# Mutating a minibinder against a MarR family transcriptional regulator

The surface this minibinder covers on its target, a MarR family transcriptional regulator from bacteria, is mostly helical. Two prolines and an isoleucine offer nonpolar patches among charged side chains, with a tyrosine and an aspartate to one side.

Target sequence: MQEHHVSIGRYLSCLYRHTQMYLDRQLRDYGLGYGSLSFLMILFRNDGIHQEELSRILNIDKATTARAIGKLINAGYLRREPDIHDRRASFICLTPEGISLKPELERLSQQWTEQLTAGFSDEERAQVYRLLDKMSRNTVTFRTEHFYK

Starting binder, 94 residues: SKERIRLRLLRYALEDIREALKSKDDEDELKYAVAAAYGVLKKSKPSKFAKEFKKLFDKGYRKLTPKEAFSLARKFLRYLKRDARRVERRLRRQ

This is the structural model for those sequences.
Amino acid sequence: MQEHHVSIGRYLSCLYRHTQMYLDRQLRDYGLGYGSLSFLMILFRNDGIHQEELSRILNIDKATTARAIGKLINAGYLRREPDIHDRRASFICLTPEGISLKPELERLSQQWTEQLTAGFSDEERAQVYRLLDKMSRNTVTFRTEHFYK
Amino acid sequence: SKERIRLRLLRYALEDIREALKSKDDEDELKYAVAAAYGVLKKSKPSKFAKEFKKLFDKGYRKLTPKEAFSLARKFLRYLKRDARRVERRLRRQ
């Protein structure tokens, strides 16, 4: 039976806000903000993909994506490479400076995860990961079935 | 502090090159580790260091040949060790 009047969305907003505040502070010394982290983390796994693909993966509109990539280029972490087979598109690539940040950004992300799950039992930790992953897949499955099938 | 951050980045790059050199000759792993090392080393002496190695990295680290990657790995190991020792010394004085 439901005990709470607070939606899942309210918890997500709270968690997002505090994650943003924490990571913005930690990333300041790198000339980065939390909004940039997602782009870098994707590129660490998929370097040299189209800007449109980043927009699609992150579910962020094209204008916002372009501005974020521009900031990362200005910071020296990314560069554009023209796609010779599609003159309207560019590959987004990590610079050596961007590549050098991977282990540190992974460390900072892991450190925050440890703070968020402090005091969890092993059972609680396994459960929260499983449920969050399931929720995340639900958003992707819905979009894939309506747009990409 | 910025000195502690730099030391971590130097140590990460050093460890990654060492592991790539020891591993099963994964060419892509070595090229990636060399690129990371260049990124760390370039920050301390960008004009001088960049001139010497810039051409090799302008096309992307994947365009390095295996011979180039191996040669750079050996050079960058020496630079990384030297720079890490310098930063460690400065931090000990604090």

Every structure and effect on binding here is computed rather than measured. Each variant is made from the incumbent, the best design so far, and all mutations are in the binder.

## The surface from I99 to R107

We begin with D58Y/Y61I, in a binder loop where D58 grazes target R79 and Y61 rests on target I99. The predicted effect is to weaken binding, so the starting design stays. Y58 finds no lasting partner and I61 only brushes I99, while binder Y32 trades packing on target K102 for a hydrogen bond to target D47. Isoleucine may lack the reach of the tyrosine ring.

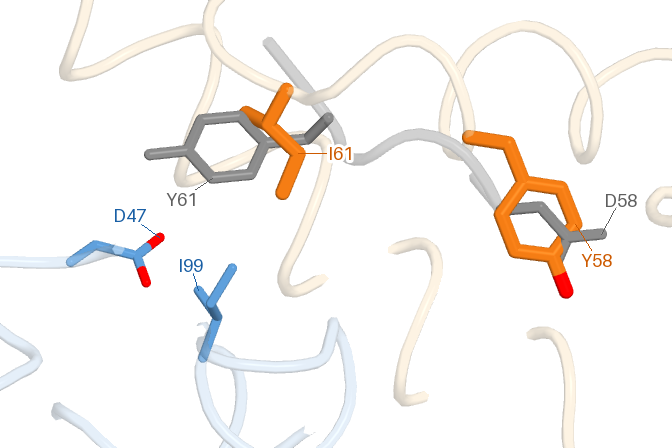
Y61I and D58Y near target D47 and I99, with old side chains gray, new ones orange and target residues blue. In every panel, a dashed line is a polar contact in that particular model; the text counts only contacts that most of the models share.

In Y12F/A36G, helix 1 loses a tyrosine that lies against target P103 and E104 and hydrogen-bonds to the latter, and helix 2 loses an alanine touching target I99. When the pair is introduced, predicted binding improves, making this the incumbent. F12 gives up the hydrogen bond but extends its packing to target R107. G36 skims target P96, I99 and S100, and binder F57 leaves P96. Broader ring contact or extra room at 36 could be responsible.

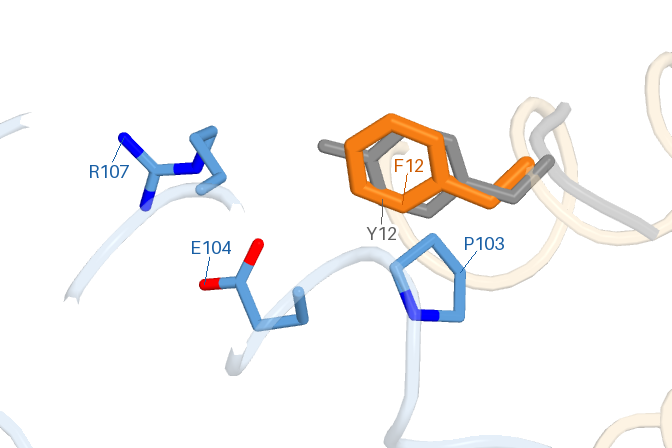
Y12F beside target P103, E104 and R107.

F12L/A35Q/G36A/Y38F replaces that ring and three helix 2 residues: A35 and G36, both lightly touching target P96 and I99, and Y38, which leans on P96. Modelled binding is severely impaired, and no reliable pose emerges. Since the starting design accommodates alanine at 36, that reversal alone seems an unlikely explanation.

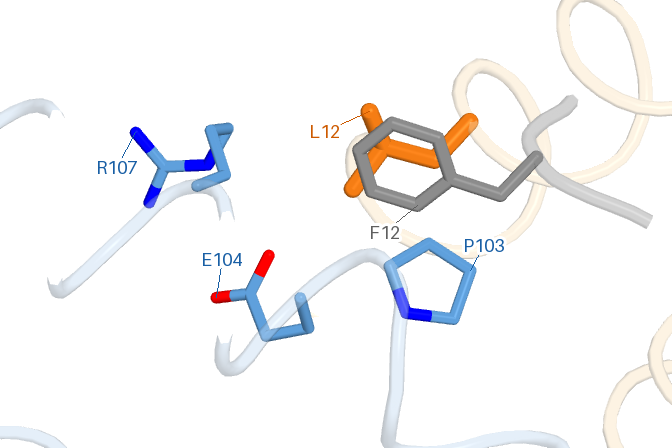
F12L with target P103, E104 and R107.

## Helix 1 and the region around Y30 and S100

I5A/F12H/V40A/K59G changes I5, which sits on target D29 and Y30, and F12, on target P103, E104 and R107. Binder V40 and K59 just reach target S100 and R79, respectively. This variant is predicted to gain affinity, and all four mutations carry forward.

H12 packs against P103 and E104 and restores the hydrogen bond to E104. A5 still touches Y30, while A40 and G59 remain marginal. Elsewhere on the binder, the S1 backbone now hydrogen-bonds to D29, R8 hydrogen-bonds to Y30 and stops packing on R107, and L9 settles against Y30. A smaller residue at 5 may let helix 1 seat better, though no mutation can be credited individually.

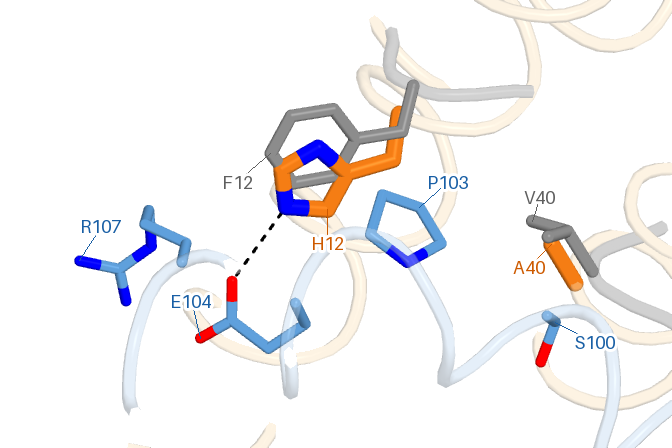
F12H and V40A with target S100, P103, E104 and R107.

A5Y/G36K/A40T/K43L enlarges A5, on target Y30, along with G36 and A40, both near target S100. It also removes K43, which hydrogen-bonds to target Y77 and lies along target E97. Predicted binding is greatly diminished, with no dependable placement for the binder. Crowding at the small positions is plausible, as is the loss of the lysine's contacts.

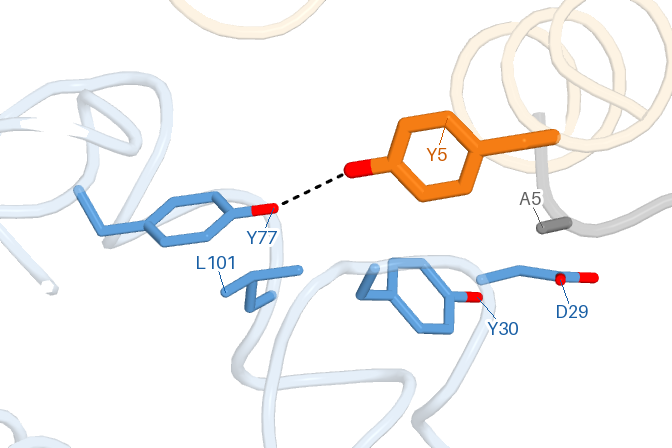
A5Y among target D29, Y30, Y77 and L101.

H12D/A40V swaps out the histidine bonded to target E104 and returns valine to the spot beside target S100. What this does in the model is weaken binding. D12 keeps contact with target P103 but puts a negative charge near E104, with no hydrogen bond. V40 touches as lightly as alanine does, so the aspartate is the likelier cause.

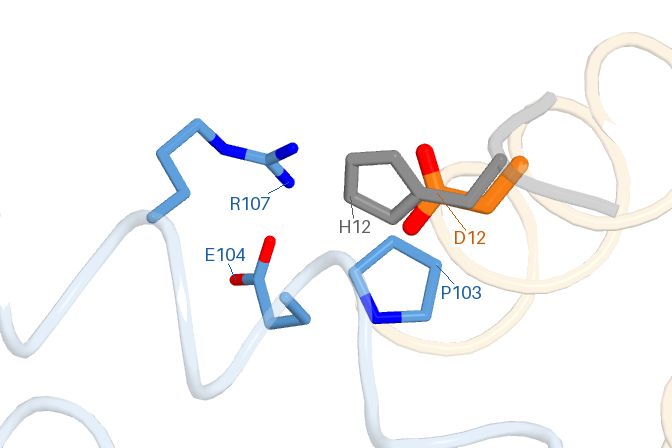
H12D facing target P103, E104 and R107.

L9T/G36S alters L9, nestled against target Y30 and L101, and G36, which skims target P96, I99 and S100. With these in the incumbent, predicted binding declines sharply and the pose becomes uncertain. Threonine may cover the nonpolar patch poorly, or serine may crowd the approach of helix 2.

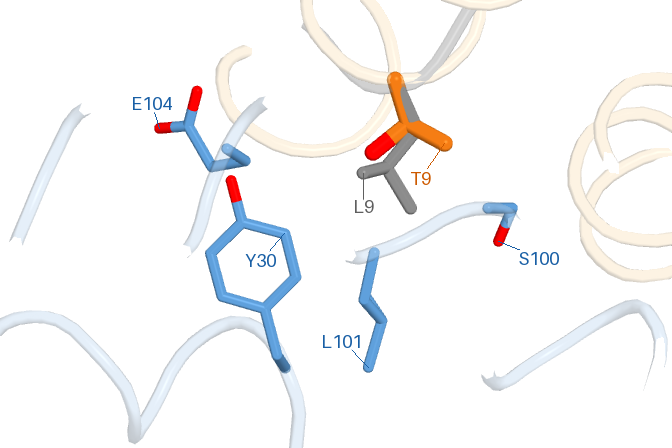
L9T with target Y30, S100, L101 and E104.

## The I99 and K102 patch

R6H/R18K/Y32M/L56A includes one interface residue, Y32, which lies across target I99 and K102. The other three have no consistent target contact. Computed binding is roughly preserved, and the incumbent stays. M32 covers the same residues while the others remain uninvolved, suggesting that position 32 can manage without an aromatic ring.

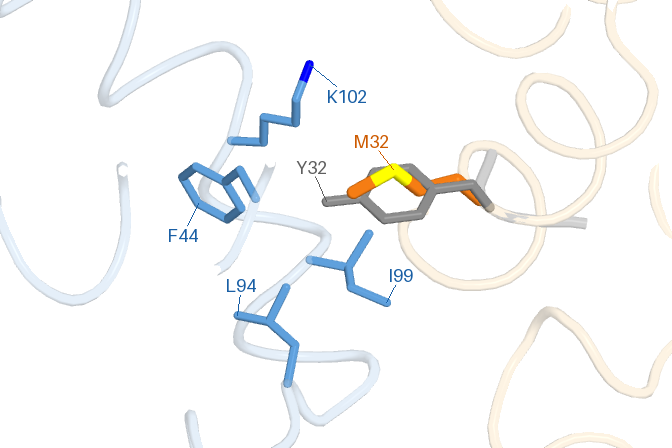
Y32M near target F44, L94, I99 and K102.

## The acidic residues D29, E97 and E104

A5K/R8I/L9I/K43E changes three helix 1 residues that meet target Y30, among them R8, which also forms a salt bridge with target E104. It reverses the charge of K43, beside target Y77 and E97, as well. The variant is expected to lose much of its affinity.

K5 and I9 still pack against Y30, but I8 hardly reaches E104, E43 brings its negative charge close to E97, and binder S1 loses its bond to target D29. Stripping basic partners from an acidic surface probably explains much of the drop.

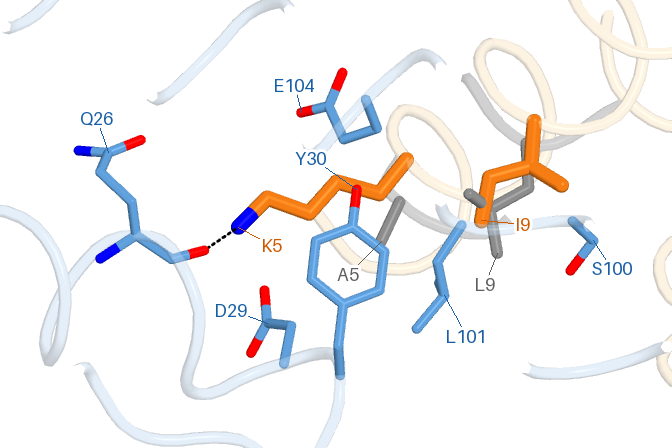
L9I and A5K with target D29, Y30, S100 and L101.

A5E/Y38I replaces the alanine on target Y30 and the tyrosine on target P96. Modelled binding is much diminished, leaving no trustworthy pose. Glutamate could be repelled by target D29, and isoleucine lacks the flat face that aromatic rings often present to proline.

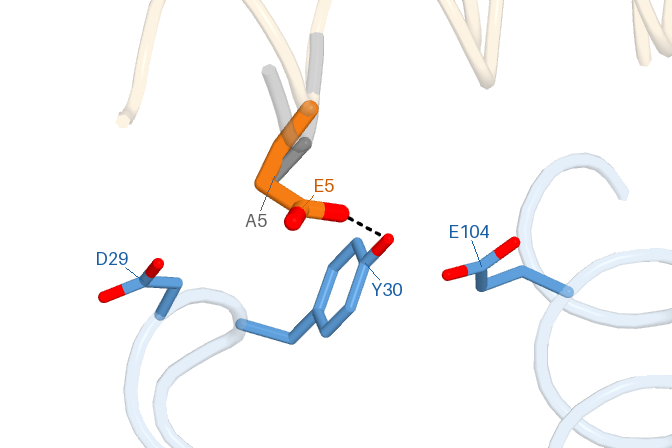
A5E with target D29, Y30 and E104.

H12F/A40E/K43P/Y61H involves the binder's contacts with target E104, S100, Y77 and I99, in that order. Its predicted effect is to weaken binding drastically, and the complex is unresolved. Phenylalanine at 12 appears in an earlier incumbent, so suspicion falls more on the others, especially a proline that removes the lysine and could distort helix 2.

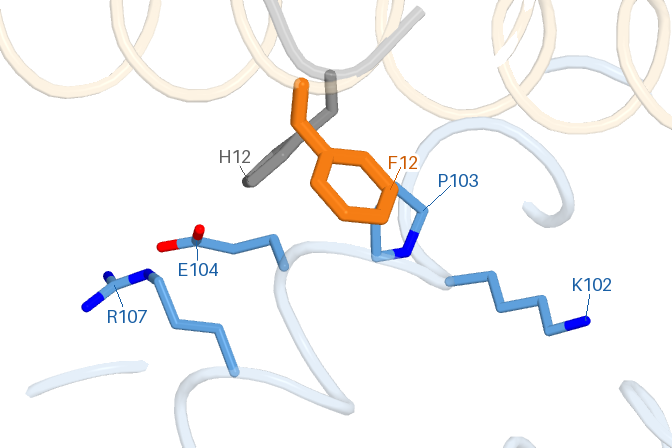
H12F, laid onto the earlier design's pose, with target K102, P103, E104 and R107.

## The loop over I99 and the contacts at P103

D16S/Y32M/Y61L/L80A replaces both tyrosines on target I99. Binder D16 only grazes target P103, and L80 in helix 4 has no regular target contact. When these go in, predicted binding falls steeply. S16 and A80 change little, but M32 holds I99 without target K102 and L61 scarcely meets I99, although binder F57 regains target P96. Because Y32M is tolerated earlier, Y61L is a reasonable suspect, though L80A might also disturb the fold.

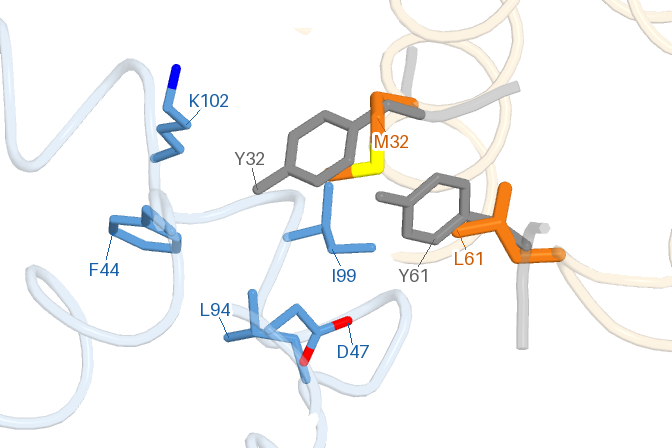
Y32M and Y61L around target F44, D47, L94, I99 and K102.

K2A/H12E/K43P/Y61L removes a glancing contact with target D29, the hydrogen-bond partners of target E104 and Y77, and the ring on target I99. Binding is heavily impaired in the prediction, with no credible pose to inspect. Charge repulsion, a disrupted helix and poorer loop packing could all contribute.

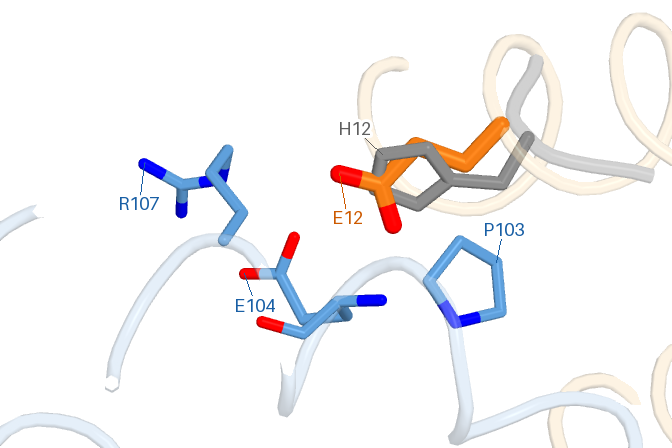
H12E, superimposed on the earlier design's pose, beside target P103, E104 and R107.

R11K/H12E/Y32M/Y61P changes H12, on target P103 and E104, both tyrosines on target I99, and R11, which has no persistent target partner. This variant is predicted to lose affinity. E12 forms a salt bridge with target R107 but sits near the similarly charged E104. M32 and P61 both contact I99, and binder R8, D16 and A35 add packing. These gains apparently fail to offset the repulsion and the lost rings.

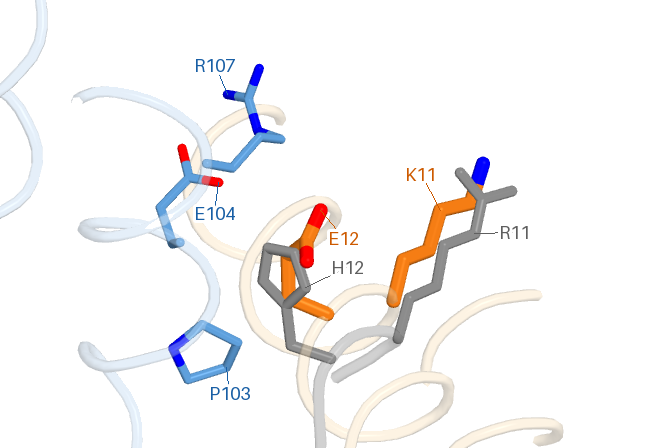
H12E and R11K with target P103, E104 and R107.

## Packing at Y30, P96 and I99

R8M/L9Y/K43L/G60Y removes the basic residues beside target E104 and E97. It also enlarges L9, on target Y30 and L101, and G60, which brushes target R79. Computed binding is strongly diminished, and the binder has no clear position. The result fits a need for R8 and K43, although either new tyrosine could also be too bulky.

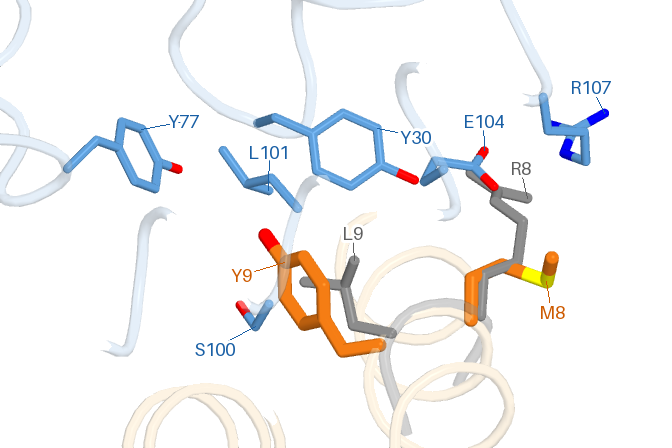
L9Y and R8M among target Y30, L101, E104 and R107.

Y38V/G39Y changes neighbours in helix 2, where Y38 rests on target P96 and G39 lightly touches target P96, E97 and S100. The modelled effect is to weaken binding greatly, with no convincing pose. Valine probably covers P96 less well, and there may be no room for a ring at 39.

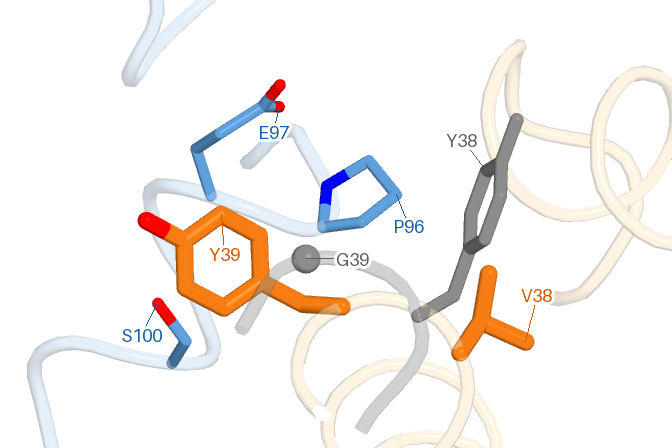
G39Y and Y38V opposite target P96, E97 and S100.

A5G/Y61Q takes away the methyl group on target Y30 and the ring on target I99. When both enter the incumbent, predicted binding declines steeply and the binding geometry is uncertain. Glycine may loosen helix 1, while polar glutamine is probably a poor partner for isoleucine.

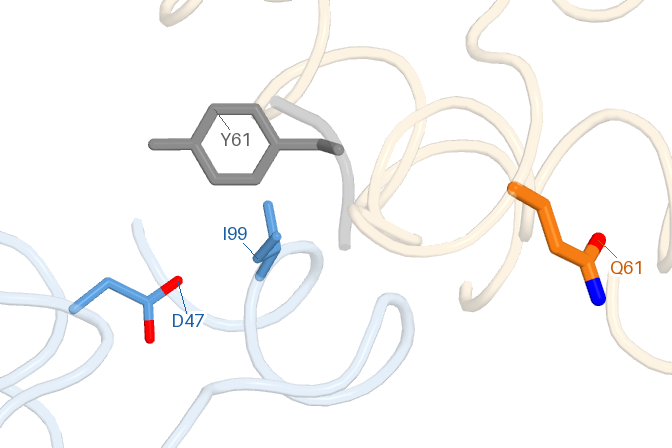
Y61Q, placed on the earlier design's pose, near target D47 and I99.

## The whole interface

The best design overall is the I5A/F12H/V40A/K59G variant, which inherits A36G. It differs from the start by I5A/Y12H/A36G/V40A/K59G and is predicted to bind better, with a confidently modelled interface.

Final binder: SKERARLRLLRHALEDIREALKSKDDEDELKYAVAGAYGALKKSKPSKFAKEFKKLFDGGYRKLTPKEAFSLARKFLRYLKRDARRVERRLRRQ

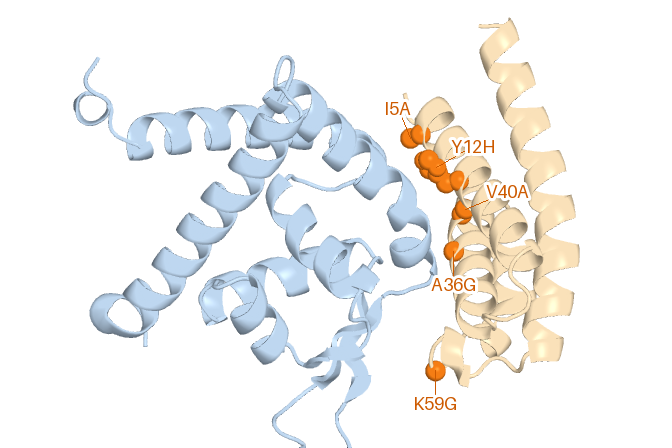
The final complex, with the target pale blue, the binder pale orange and side chains that differ from the start as orange spheres.

Every variant combines mutations, so preferences at single positions are inferences. On binder helix 1, the predictions favor alanine at 5 against target Y30, leucine at 9 against target Y30 and L101, and arginine at 8 linking Y30 with target E104. At 12 they favor a ring over target P103, with histidine also offering a hydrogen bond to E104.

On helix 2, they favor small residues at 36, 39 and 40, tyrosine at 38 on target P96, and lysines at 42 and 43. K42 forms a salt bridge with target E97, and K43 hydrogen-bonds to target Y77. Target I99 is best covered by tyrosine at loop position 61, together with tyrosine or methionine at 32.

The predictions argue against acidic side chains facing target D29, E97 or E104, against bulk or proline on the close face of helix 2, and against giving up the binder's tyrosines at 38 and 61.